Mutating a minibinder against dynein axonemal light chain 1

The target is dynein axonemal light chain 1: MDASLSTLINCERLSLSTNCIEKIANLNGLKNLRILSLGRNNIKNLNGLEAVSETLEELWISYNLIEKLRGIHVMKKLKVLYMSNNLVKEWGEFVKLAELPELVDLVFVGNPLEEKYSAEGNWMEEATKRLPNLKKLDGNLVIKQDEDEGEGKN

The starting minibinder is: MYYIKVFKKDGTKVTVPVDLDEPGTYGFLVPVGDHTAVLQFEVDKDLNVFQTIESFYDENDNPVPSEDFTVILEKD

Predicted structure:
């Protein structure tokens, strides 16, 4: 058990950023945690986040080494996910975010998947098609469109 | 904008910019040399900031005396 975290049981917002963390652990007991920052660590997977899945609303995990989003689905209250500059390169991983019923704000810029589709000019379109409940992507508002008549303006 | 400054008795210093602009209970693990400062601040509805936890741990996660450290929270 990480004794350093055991004193923060009432904490609602916790920053573990820039701590050289490789594995998420020792979050059991943080029953009030709503916002967790894990930015600028060496995290490769999301194992360990389940400990706060019942309460966590925001996860800031940018600048890590995440390639796979296995286990993300347990974060049923997650509304905000900032995970820029990770290593996600496949749509098969990205679509796992659709299992998050409350996710509305995503930052994903700097992942190989985003860089590829941004270079082709269609990142916003392809990402929001797969995450239809998203309201903000990479700091930009997502315009939710019903079917248009196809006016065809320049 | 606030800055958390942690000074270790041996001269080691770390400064961490933090946003405390909403009411709530904020926790921080701040590396300072081989040690970790574990800090908690409470921000009230008027945005007054109170430090509520201050403890220190060595690289093996053993608690160490707080007298070897100084923590300052500065508003910019």
């Amino acid at each position: 058990m990480d004794a350093s975290l055991s004193t923060l049981i009432n904490c609602e917002r916790l920053s573990l950023s820039t701590n050289c963390i490789e594995k998420i652990a020792n979050l059991n007991g943080l029953k009030n945690l709503r916002i967790l920052s894990l930015g600028r660590n060496n995290i490769k997977n999301l194992n360990g986040l389940e400990a706060v899945s019942e309460t966590l609303e925001e996860l800031w995990i940018s600048y890590n080494l995440i390639e796979k989003l296995r286990g993300i689905h347990v974060m049923k209250k997650l509304k905000v996910l900032y995970m820029s500059n990770n290593l996600v390169k496949e749509w098969g991983e990205f679509v796992k975010l659709a299992e998050l019923p409350e996710l509305v704000d995503l930052v994903f810029v700097g992942n190989p998947l985003e860089e590829k589709y941004s270079a082709e000019g269609n990142w916003m379109e392809e990402a929001t098609k797969r995450l239809p409940n998203l309201k903000k992507l990479d700091g930009n508002l997502v315009i939710k469109q019903d079917e248009d008549e196809g006016e065809g303006k320049n | 904008m606030y800055y958390i400054k942690v000074f270790k008795k041996d001269g080691t210093k770390v400064t961490v910019p933090v946003d405390l602009d909403e009411p709530g209970t904020y926790g921080f693990l701040v590396p300072v040399g081989d040690h970790t400062a574990v800090l908690q601040f409470e921000v009230d509805k008027d945005l007054n900031v109170f430090q509520t936890i201050e403890s220190f741990y060595d690289e093996n996660d053993n608690p160490v005396p707080s007298e070897d450290f100084t923590v300052i929270l500065e508003k910019d």

Every structure and outcome here comes from computational prediction, and none from measurement.

Step 1. Binder Y26, on strand 3, hydrogen-bonds to target R13 and rests against it, while binder V38, on strand 4, touches target S4 and L8. How do Y to D at position 26 and V to H at position 38 alter recognition of the target?

Result: Predicted recognition worsens sharply, and no reliable bound arrangement emerges. Losing the ring beside the arginine could be responsible, as could placing polar histidine against a leucine.

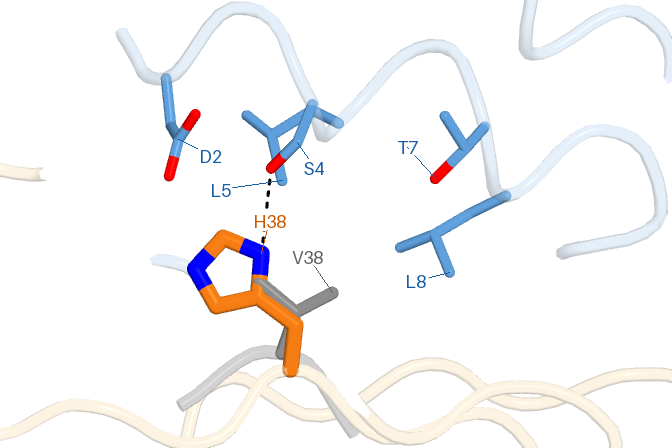
V to H at position 38 near target S4 and L8, with the old side chain gray, the new one orange and target residues blue. Dashes in these pictures mark polar contacts in a single prediction; the discussion ignores those that don't recur across predictions.

Step 2. Binder G27, on strand 3, forms backbone hydrogen bonds with target R13 and S15. Would G to Y at position 27, with V to I at position 38 beside target S4 and L8, count as affinity maturation?

Result: No, predicted affinity erodes severely. The complex cannot be modelled with confidence. A plausible reason is that the strands pair so closely at the glycine that a ring has no room, although the isoleucine may contribute.

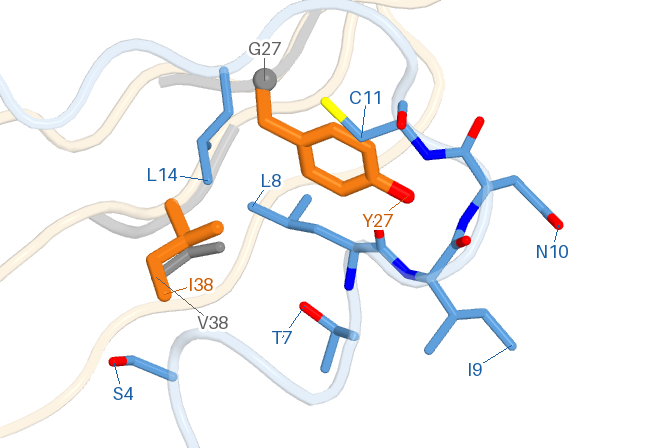
G to Y at position 27 and V to I at position 38, overlaid on the parent's pose near target L8, C11 and L14.

Step 3. Does Y to R at position 26, replacing the binder ring that lies against target R13, reduce affinity?

Result: Yes, predicted affinity falls steeply, and the binder's placement becomes uncertain. This lone mutation shows that the position matters. It probably costs the aromatic packing while bringing like charges together.

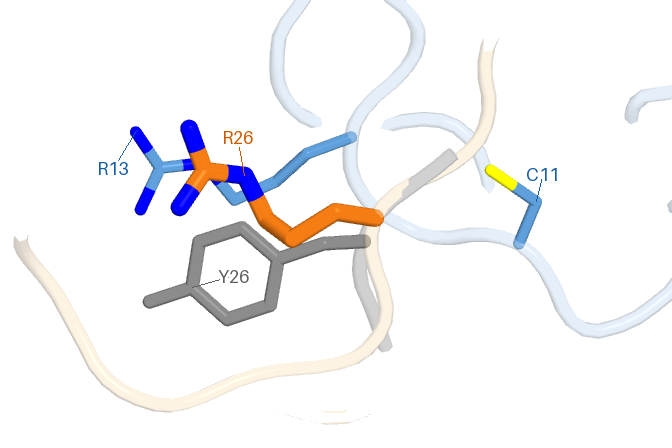
Y to R at position 26, with target C11 and R13.

Step 4. Binder L29, on strand 3, touches target L5 and L16 and hydrogen-bonds through its backbone to target S15 and N19. Binder G27 pairs with the same target strand. What do G to E at position 27 and L to H at position 29 do to affinity?

Result: They greatly lower predicted affinity. No dependable contacts can be read. Glutamate may crowd the paired strands, and histidine may be a poor partner for the target's leucines.

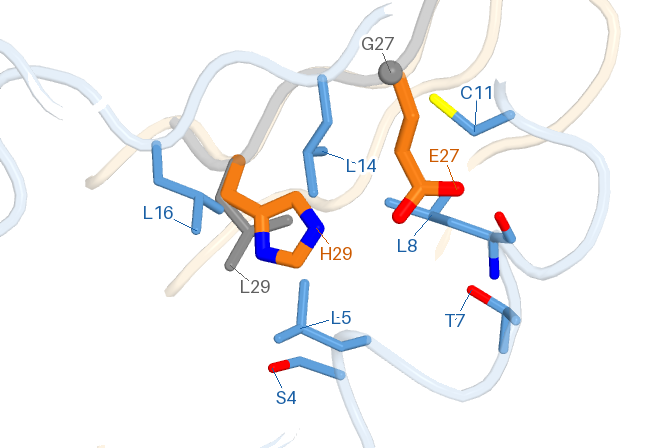
L to H at position 29 and G to E at position 27, overlaid on the parent's pose near target L5, L8, L14 and L16.

Step 5. On strand 3, binder Y26 meets target R13, and binder P31 leans on target N19. Is Y to W at position 26, together with P to L at position 31, an upgrade?

Result: No, it is a predicted downgrade. Tryptophan stays aromatic but lacks the hydroxyl, and leucine gives up proline's rigidity. Without a trustworthy model of the complex, the cause stays open.

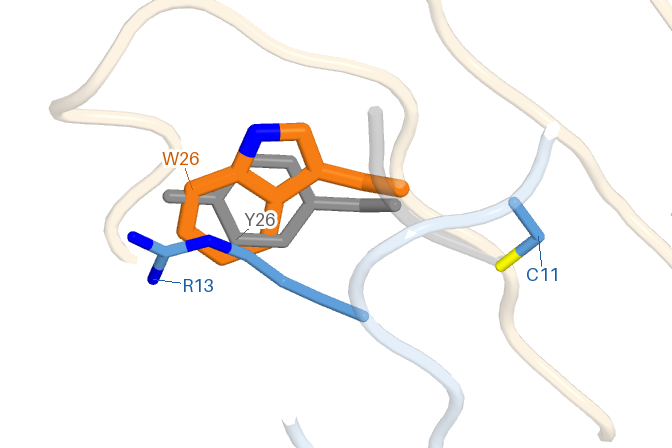
Y to W at position 26, with target C11 and R13.

Step 6. Binder T25, on strand 3, sits against target N10, C11 and E12, and its backbone pairs with target E12 and R13. What happens to binding with T to V at position 25?

Result: Predicted binding increases, and this variant becomes the parent sequence. The contacts stay the same, so they do not explain the gain. Valine has nearly threonine's shape, with a methyl in place of the hydroxyl, which may better suit the surface around target C11.

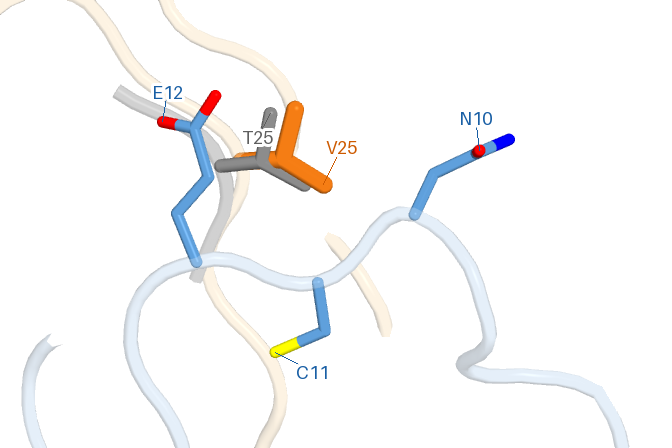
T to V at position 25, with target N10, C11 and E12.

Step 7. Binder E22, in a loop, forms a salt bridge with target R13, and binder V38 touches target S4 and L8. How do E to L at position 22 and V to I at position 38 alter recognition?

Result: Modelled recognition worsens. Binder L22 still touches target R13 but cannot pair with its charge. Binder I38 keeps the valine's partners, and binder L29 gains packing against target N19. The lost salt bridge is the likelier cause, though it is not tested alone.

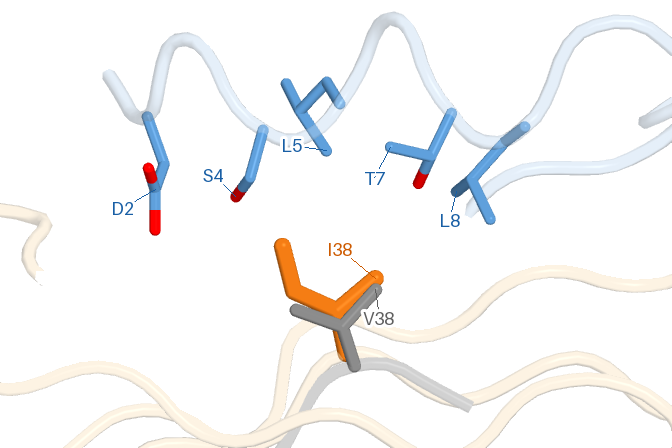
V to I at position 38, with target S4, L5 and L8.

Step 8. Binder V25 lies along target N10, C11 and E12, and binder Y26 hydrogen-bonds to target R13. Would V to T at position 25 with Y to W at position 26 mature affinity?

Result: No, computed affinity erodes. The threonine loses touch with target N10, and the tryptophan rests on target R13 without a hydrogen bond. Undoing step 6 could account for a decline by itself, so the tryptophan's share is unclear.

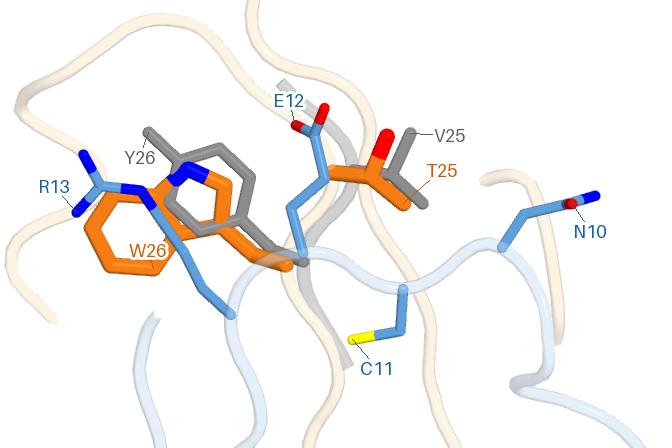
V to T at position 25 and Y to W at position 26, with target N10 through R13.

Step 9. Binder loop residue D61 hydrogen-bonds to target A3 and S4 but sits near the like charge of target D2. Does D to N at position 61, with V to T at position 25 beside target N10 through E12, reduce affinity?

Result: Yes, affinity is predicted to decrease. The asparagine touches and hydrogen-bonds to target D2, giving up the earlier bonds, while the threonine keeps the valine's contacts. Any relief of repulsion seems too small to offset the other changes.

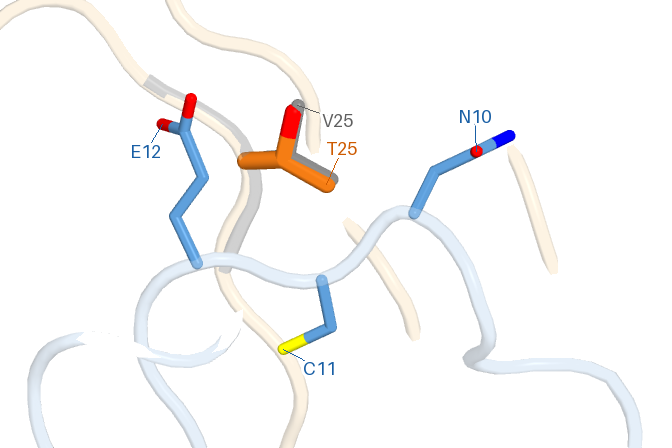
V to T at position 25, with target N10, C11 and E12.

Step 10. Binder F28, on strand 3, covers target S15, and binder V38 meets target S4 and L8. What do F to Y at position 28 and V to L at position 38 do to affinity?

Result: They raise predicted affinity, and both enter the parent sequence. Each keeps its partners. Binder L29 trades packing against target L5 for target N19, and binder D61 loses its bond to the backbone of target A3. Leucine may fit better beside target L8, or tyrosine may suit the polar surroundings of target S15, but neither can be credited alone.

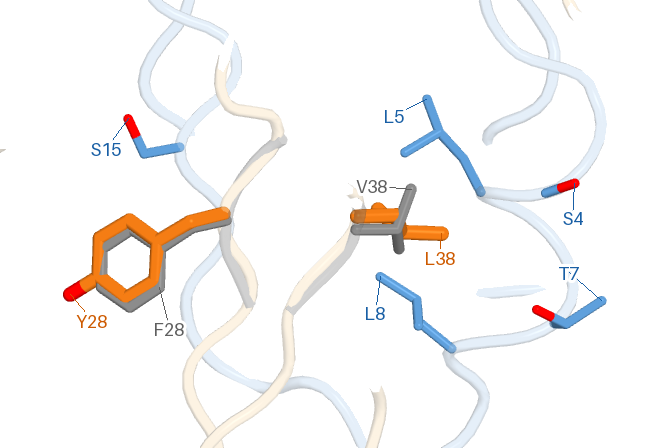
V to L at position 38 and F to Y at position 28, with target S4, L8 and S15.

Step 11. Binder V25 fits against the target loop at N10, C11 and E12. Is V to L at position 25 an upgrade?

Result: No, it is a large predicted downgrade, leaving no convincing docked structure. Being nonpolar is apparently not enough. Leucine is longer and lacks valine's branch at the beta carbon, a feature that favors strand geometry.

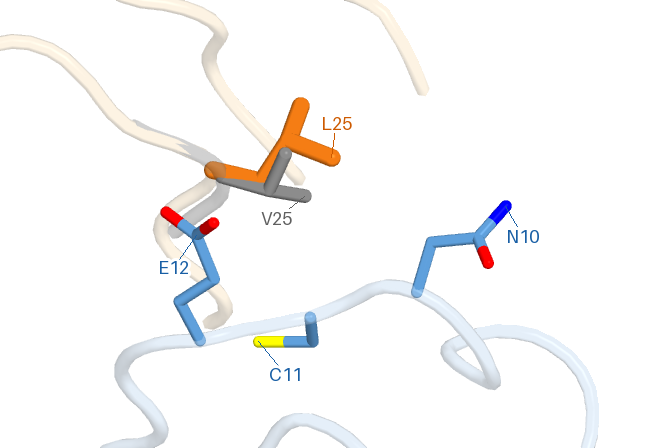
V to L at position 25, with target N10, C11 and E12.

Step 12. With valine still facing that target loop in the parent sequence, what happens to binding on introducing V to Y at position 25?

Result: Predicted binding decreases. Tyrosine preserves the backbone bonds and touches target N10 and C11, but loses the packing against target E12. It fares less badly than the smaller leucine, suggesting that shape matters more than size alone.

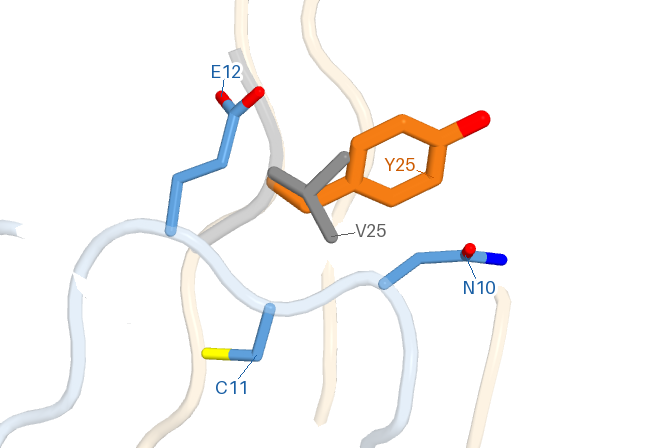
V to Y at position 25, with target N10, C11 and E12.

Step 13. Binder V25 contacts target N10 through E12, and binder Y28 lies over target S15. How do V to M at position 25 and Y to I at position 28 alter recognition?

Result: Predicted recognition becomes much worse. Methionine keeps the backbone bonds but no longer rests on target E12, while isoleucine still reaches target S15. A flexible chain at 25, the missing ring at 28, or both may loosen the fit.

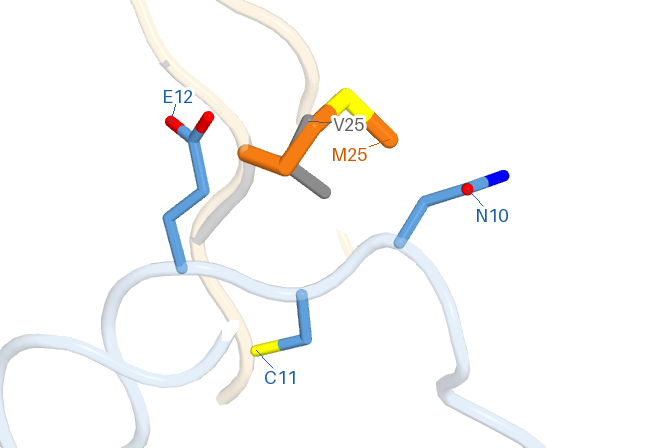
V to M at position 25, with target N10, C11 and E12.

Step 14. Binder Y26 offers target R13 both a ring and a hydrogen bond. Would Y to L at position 26 be an affinity-maturing mutation?

Result: No, it erodes predicted affinity heavily. Leucine still touches the arginine, but the hydrogen bond is gone. A flat aromatic face can interact favorably with arginine's charged group, which may help explain why a nonaromatic replacement falls short.

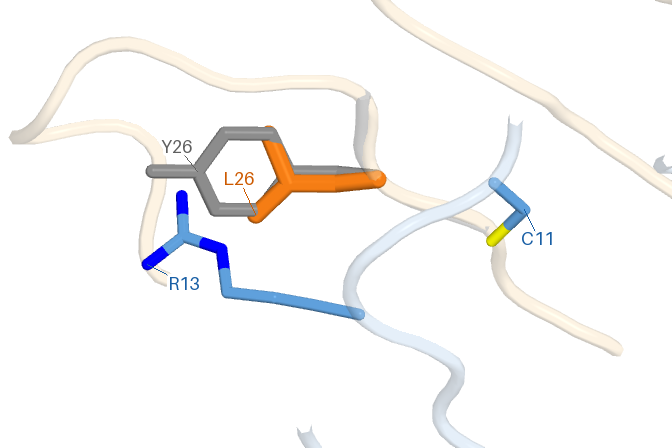
Y to L at position 26, with target C11 and R13.

Step 15. Neither binder V30, on strand 3, nor binder S66, in a loop, makes lasting contact with the target. Do V to I at position 30 and S to K at position 66 reduce affinity?

Result: No, predicted affinity increases, and both join the parent sequence. The isoleucine only grazes target N19, and the lysine finds no consistent partner. These contacts do not explain the gain or show which mutation supplies it.

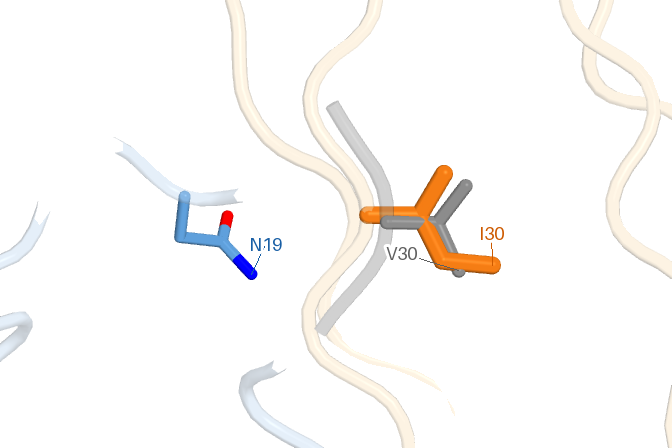
V to I at position 30, with target N19.

Step 16. Binder P23, in a loop, and binder S55, on strand 5, also lack regular contact with the target. What do P to R at position 23 and S to F at position 55 do to affinity?

Result: They lower computed affinity sharply. The new arginine just brushes target R13, and the phenylalanine stays out of contact, so the interface offers little explanation. Charge repulsion or a disturbance of the binder's own structure is possible.

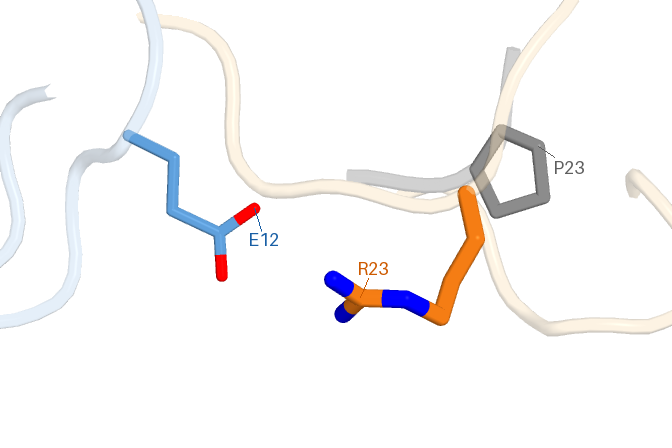
P to R at position 23, with target E12.

Step 17. Binder I30 skims target N19, while binder Y57, on strand 5, rests against target D2 and S4 and hydrogen-bonds to the serine. Is I to H at position 30, with Y to N at position 57, an upgrade?

Result: No, it is a major predicted downgrade. Histidine still skims target N19, and asparagine replaces the tyrosine's contacts with a hydrogen bond to target D2. Binder L38 gains contact with target L5, but binder P31 parts from target N19. Losing the ring's packing is a plausible cause, though the histidine may share the blame.

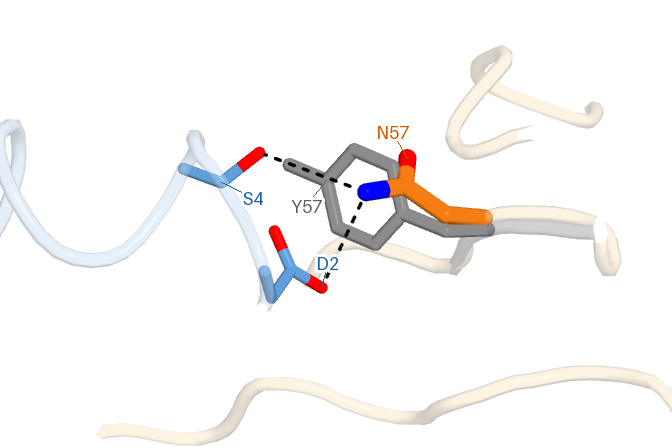
Y to N at position 57, with target D2 and S4.

The best design overall comes from step 15. It carries T to V at position 25, F to Y at position 28, V to I at position 30, V to L at position 38 and S to K at position 66. Its interface is modelled with confidence and is predicted to be far better than the starting one.

Its sequence is: MYYIKVFKKDGTKVTVPVDLDEPGVYGYLIPVGDHTALLQFEVDKDLNVFQTIESFYDENDNPVPKEDFTVILEKD

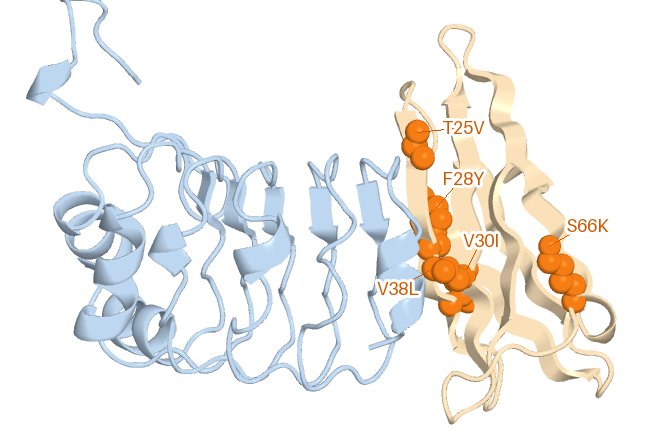
The final complex, with the target pale blue, the binder pale orange and side chains that differ from the start as orange spheres.

Against this target, the predictions favor a binder strand whose backbone, at positions 25, 27 and 29, pairs with target E12, R13 and S15. Compact, beta-branched valine is the best residue tried at 25. Target R13 is best served by tyrosine at 26, which packs against it even though the final model lacks their hydrogen bond, and apparently by a salt bridge from glutamate at 22. Glycine at 27, leucine at 29 and proline at 31 look worth keeping, although each is replaced only alongside another mutation.

Beside that strand, the favored design places leucine at 38 and isoleucine at 53 against target L8, and tyrosine at 57 against target D2 and S4. Tyrosine at 28, over target S15, is supported only jointly with leucine at 38, as is isoleucine at 30 with lysine at 66. The predictions disfavor longer or more polar side chains at 25 and charged or aliphatic ones at 26. With less certainty, they also argue against adding bulk at 27, removing the rings at 28 and 57, and treating positions outside the interface as free to change.